# Changing an antibody Fv against a desulfoferrodoxin domain protein

The target is the desulfoferrodoxin ferrous iron-binding domain-containing protein from a Lentisphaerota bacterium.

Target sequence: MKNHVRELYKCPKCNLAVEIASACGCEEPCMRCCGEKLVPVKANTVDAALEKHVPHVERVDDKLIVQIGSEPHPMTGAHHIVWIEVVGGAWSLRKYLTEDEKPCGEFKLCCSCKEKVKVRAYCNLHGLWEKEI

Starting Fv, numbered sequentially along each chain: VH: EVQLQESGPSLVKPSQTLSLTCSVTGDSSGIEYWSWIRKFPGNKLEYMGYIKYDGKTYYHPSLKSRISITRDTSKNQHYLQLSSVTTEDTATYYCANRELDYWGEGTLVTVSA VL: DIVLTQSPATLSVTPGDSVSLSCRASQSVFRYLHWYQQKSHESPRLLIKYATTLDSGIPSRFSGSGSGTDFTLSINSVETEDFGMYFCQQDLTKAPTFGGGTKLEIK

All structures and outcomes described here are computed predictions, not measurements.

## VH Y33R, VH K52Y and VL F30Q

Once VH Y33R, VH K52Y and VL F30Q are introduced, the Fv is predicted to bind far more loosely. In the parent, VH Y33 hydrogen-bonds to target D100, VH K52 forms salt bridges with target E99 and D100, and VL F30 lies against the target's strands. The variant cannot be placed reliably, so the costliest change is unknown. The starting design remains the parent.

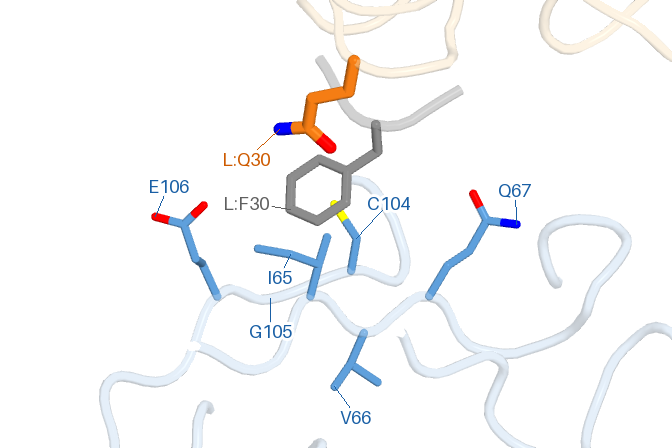
VL F30Q near target I65 and C104, with the old side chain gray, the new one orange and target residues blue. Here and below, any dashes link polar atoms that lie close in one sampled model; the text goes by what most predictions agree on, which may be fewer bonds.

## VL S28R, Y50N and T53K

Predicted binding after VL S28R, Y50N and T53K: improved. Where serine only grazes target E106, the longer, positive VL R28 forms a salt bridge with it and also reaches target I65. VL N50 gives up most of tyrosine's contact with target P72, and VL K53 finds no steady partner. The salt bridge is a plausible contributor, though it is not tested alone. All three changes carry forward.

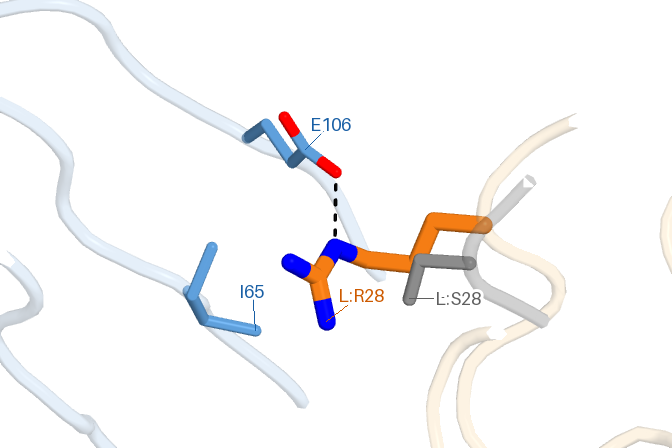
VL S28R beside target I65 and E106.

## VH Y53H and VL F30V

With VH Y53H and VL F30V, the Fv is expected to hold the target far less firmly. No dependable complex emerges. Valine may be too short to cover target I65, Q67, C104 and G105 as phenylalanine does, and histidine may miss tyrosine's hydrogen bond to target E99. The parent stays.

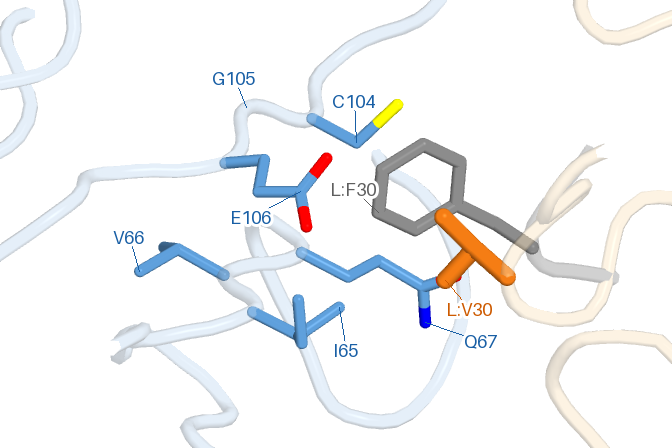
VL F30V beside target I65, Q67 and C104.

## VH E32D and VL F30L

Once VH E32D and VL F30L are made, modelled binding loosens. The shorter VH D32 loses the hydrogen bond to the target's G77 backbone and only brushes T76. VL L30 keeps target I65 and C104 but loses Q67 and G105. Both changes preserve general chemistry, suggesting that reach and shape matter. Neither is kept.

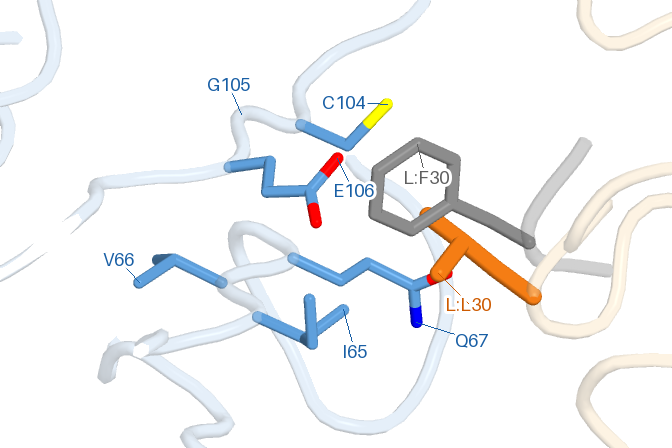
VL F30L beside target I65, Q67, C104 and G105.

## VH E32N, VL F30H and VL R31E

Predicted binding after VH E32N, VL F30H and VL R31E: greatly reduced. Histidine puts a more polar ring at the position facing target I65, while the other changes replace residues bonded to the target backbone at G77 and S70. Without a trustworthy pose, their effects cannot be traced. The parent stands.

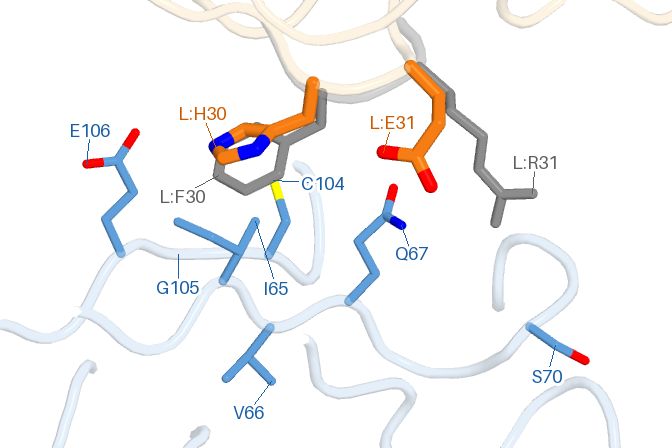
VL F30H and R31E laid onto the parent's pose, near target I65, S70 and C104.

## VH Y50N, VH K52D and VL D91Q

With VH Y50N, VH K52D and VL D91Q, the computed hold is far weaker. The binding mode is uncertain, but aspartate at VH 52 would probably repel target E99 and D100. The changes also endanger VH Y50's hydrogen bond to target D100 and remove the charge pairing VL D91 with target K102. All are dropped.

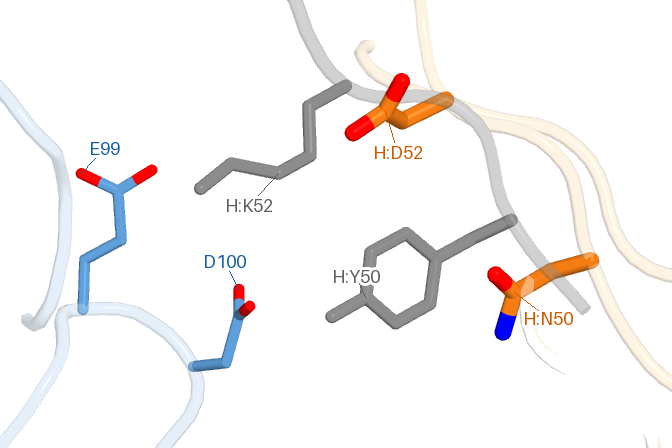
VH K52D and Y50N beside target E99 and D100.

## VH R98H, VL D91E and VL L92D

Once VH R98H, VL D91E and VL L92D are in place, the Fv is predicted to bind much more loosely, with no convincing placement. Histidine may not reach the target's M75 and E99 backbone as arginine does, and aspartate lacks the nonpolar surface VL L92 offers target K102. The parent is retained.

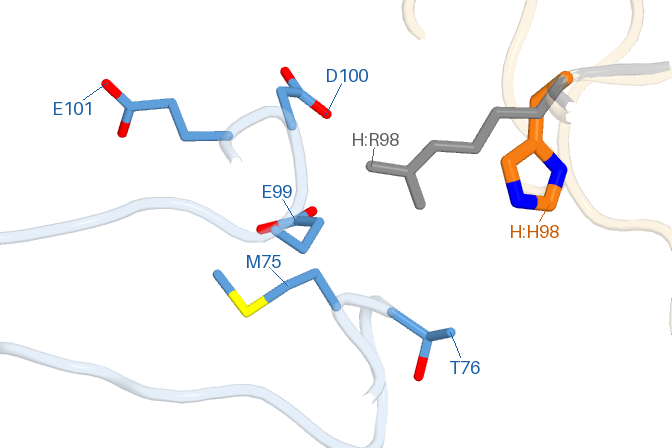
VH R98H laid onto the parent's pose, near target M75, E99 and D100.

## VL R31K

Predicted binding after VL R31K: about the same. Lysine keeps the charge but loses the hydrogen bond to the target's S70 backbone, only skimming Q67 and S70. That bond appears dispensable, or is offset as VL Y32 meets target P72. The parent keeps arginine.

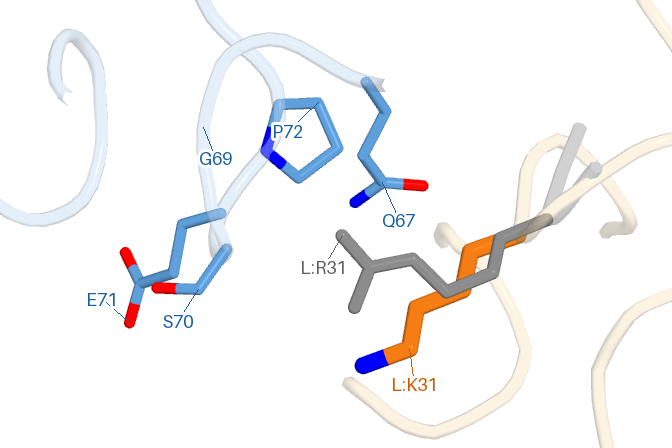
VL R31K beside target Q67, S70 and P72.

## VH R98L and VL R31Y

With VH R98L and VL R31Y, the Fv is expected to hold less firmly. Leucine's side chain cannot donate hydrogen bonds to the target's M75 and E99 backbone, and it makes no lasting contact. VL Y31 rests against target Q67, S70 and P72, so the loss at VH 98 seems the likelier cause. Neither change carries forward.

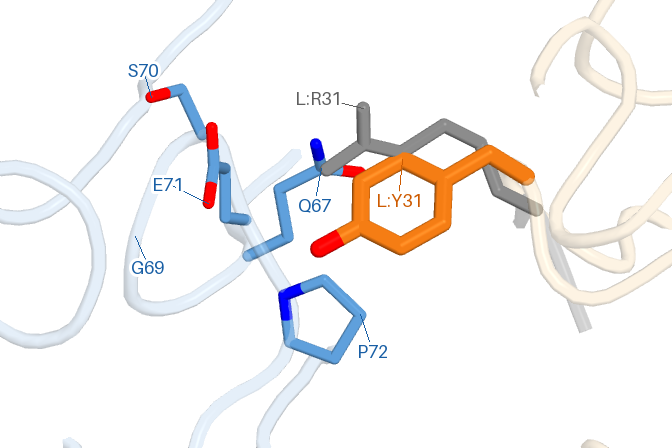
VL R31Y beside target Q67, S70 and P72.

## VL R28K and N50R

Once VL R28K and N50R are introduced, computed binding is far looser. Lysine preserves the charge facing target E106, while arginine adds bulk and charge near target P72. Crowding is possible, but the pose is unresolved and the parent's contacts do not explain so large a drop. The parent stays.

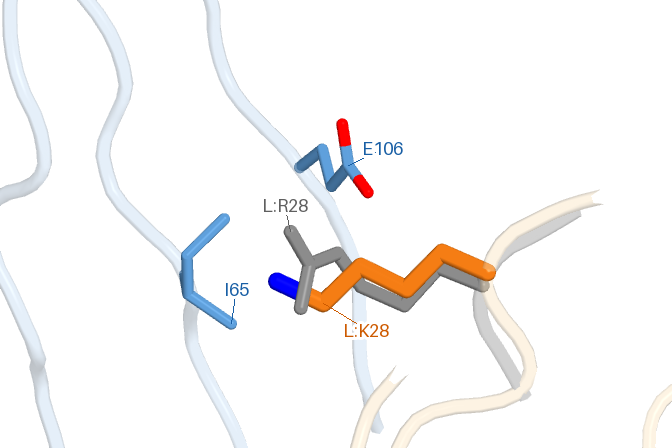
VL R28K laid onto the parent's pose, near target I65 and E106.

## VL F30L, N50P and D91N

Predicted binding after VL F30L, N50P and D91N: sharply reduced. This design removes the ring against the target's strands, introduces a proline that could distort CDR-L2, and neutralizes the partner of target K102. No reliable structure shows which matters most, and all three are discarded.

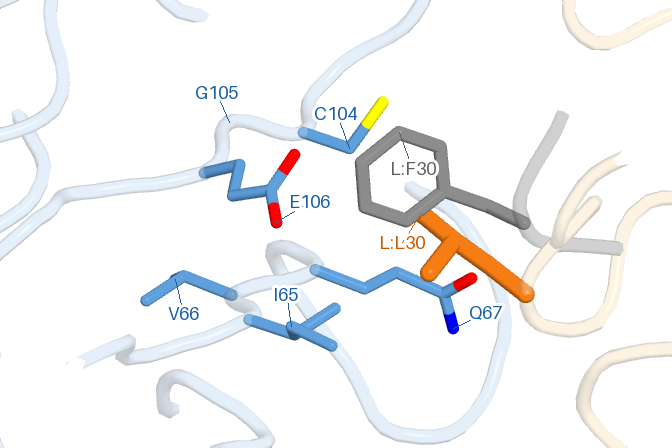
VL F30L beside target I65, C104 and G105.

## VL R31I and P96Q

With VL R31I and P96Q, the modelled Fv holds the target more firmly. VL I31 trades the hydrogen bond to target S70 for close contact with target Q67 and P72, whose ring plausibly suits a branched hydrocarbon. VL 96 has no steady target contact before or after, though it could act indirectly. This design becomes the parent.

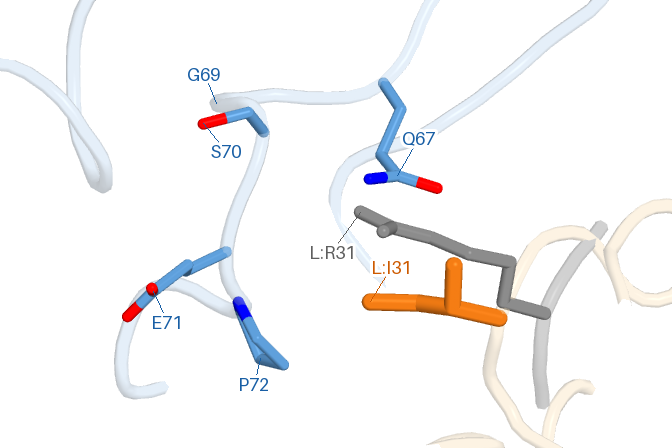
VL R31I beside target Q67, S70 and P72.

## VH I31S, VL T52S and VL D91Y

Once VH I31S, VL T52S and VL D91Y are made, the Fv is predicted to bind more tightly. VL Y91 gives up the salt bridge to target K102 and lies against that residue instead, perhaps exploiting lysine's long hydrocarbon stem. Neither serine engages the target steadily, while VL F30 gains contact with target Q67 and VL I31 with target E71. All three changes are kept, with their separate contributions unknown.

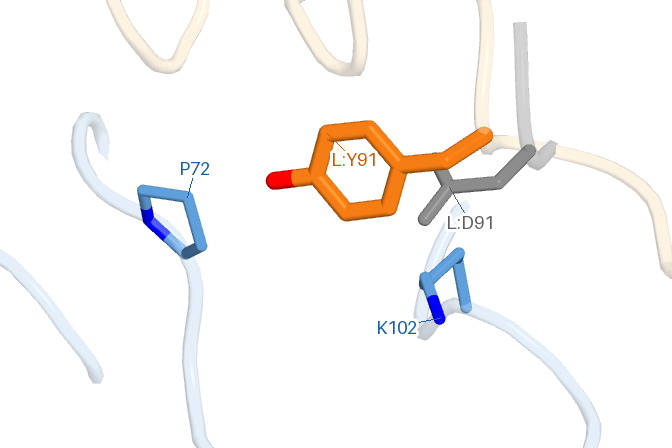
VL D91Y beside target P72 and K102.

## VH Y53E and VL Y32V

Predicted binding after VH Y53E and VL Y32V: much reduced, with no well-defined complex. Valine probably cannot span target P72, K102 and C104 as VL Y32 does, and glutamate would bring a like charge near target E99. The parent is unchanged.

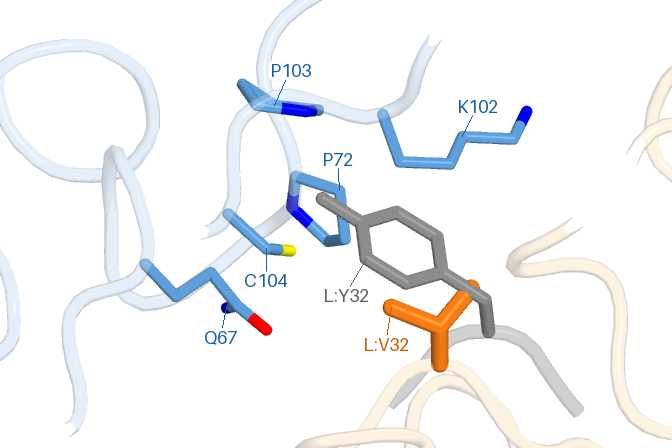
VL Y32V beside target P72, K102 and C104.

## VL K94W

With VL K94W, the Fv is expected to hold more firmly. Lysine's salt bridge to target D100 disappears and tryptophan makes no steady target contact, so direct contacts do not explain the gain. It may come from rearrangement nearby: VH Y50 now hydrogen-bonds to target D100, while VH Y33 leaves that residue for target T76 and the G77 backbone. The change joins the parent.

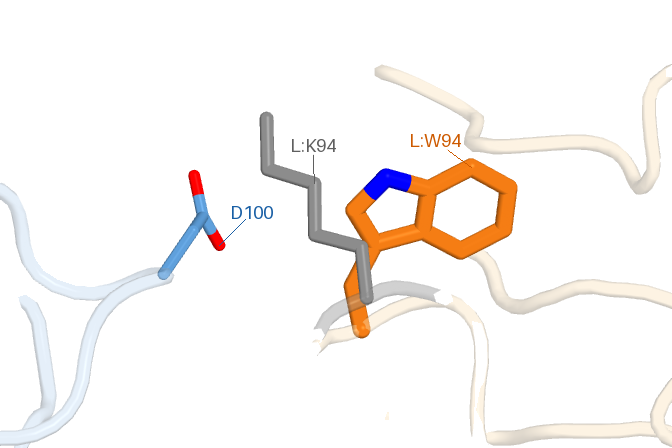
VL K94W near target D100.

## VH K52S, VL Y91M and VL L92D

Once VH K52S, VL Y91M and VL L92D are introduced, modelled binding is far looser, and the Fv's position is uncertain. Serine cannot replace lysine's salt bridges to target E99 and D100, and both VL changes alter the surface around target K102. Either disruption could contribute. The parent stays.

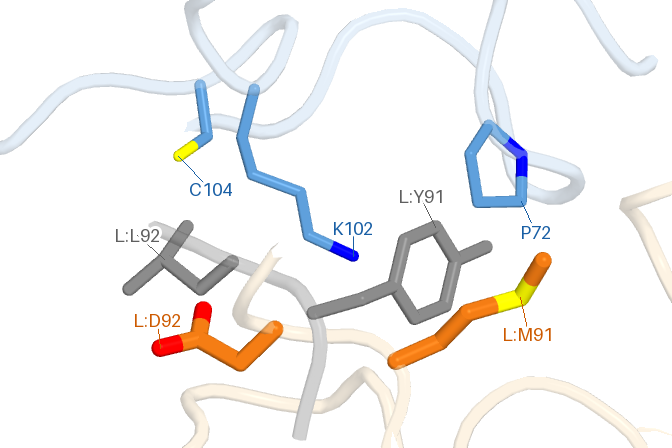
VL Y91M and L92D beside target P72, K102 and C104.

## VH R98H

Predicted binding after VH R98H: reduced. Arginine hydrogen-bonds to the target's M75 and E99 backbone and pairs with its D100, whereas histidine sustains no contact. VH Y33 also loses target T76, G77 and E99. This isolated change suggests that arginine's reach and donor groups help organize the patch, consistent with the earlier leucine design. Arginine is retained.

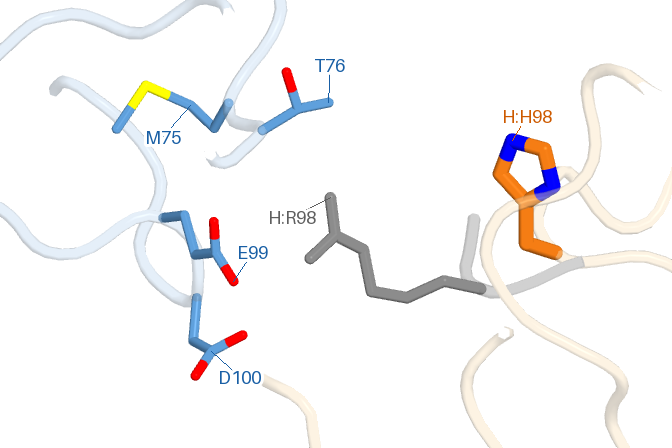
VH R98H beside target M75, T76, E99 and D100.

## The resulting Fv

The best design combines VH I31S with VL S28R, R31I, Y50N, T52S, T53K, D91Y, K94W and P96Q. It is predicted to bind far better than the starting Fv, with a confidently modelled interface.

Final sequence: VH: EVQLQESGPSLVKPSQTLSLTCSVTGDSSGSEYWSWIRKFPGNKLEYMGYIKYDGKTYYHPSLKSRISITRDTSKNQHYLQLSSVTTEDTATYYCANRELDYWGEGTLVTVSA VL: DIVLTQSPATLSVTPGDSVSLSCRASQRVFIYLHWYQQKSHESPRLLIKNASKLDSGIPSRFSGSGSGTDFTLSINSVETEDFGMYFCQQYLTWAQTFGGGTKLEIK

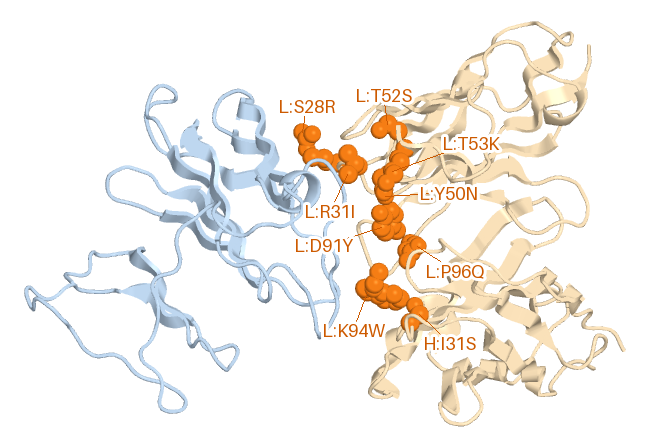
The final complex, with the target pale blue, the Fv pale orange and side chains that differ from the start as orange spheres.

## What this target wants from a binder

The predictions favor positive charge and hydrogen-bond donors around target E99 and D100, supplied by VH K52, VH R98 and the tyrosines at VH 33, 50, 53 and 58. The evidence for arginine at VH 98 is the most direct.

Along the target's strands, they favor VL R28 opposite target E106 and an aromatic VL F30 over target I65 and C104. Around target P72 and K102, they favor hydrophobic or aromatic side chains: VL I31, Y32, Y91 and L92. A compact VL N50 also meets target P72, and VL K53 ends up paired with target E71. Tryptophan at VL 94 appears to help indirectly, so a salt bridge is not always worth preserving.

The predictions discourage shortening VH R98, shrinking VL F30 or Y32, and placing acids at VH 52, VH 53 or VL 92. Apart from the first, these cautions rest on combined changes and are less certain for any single position.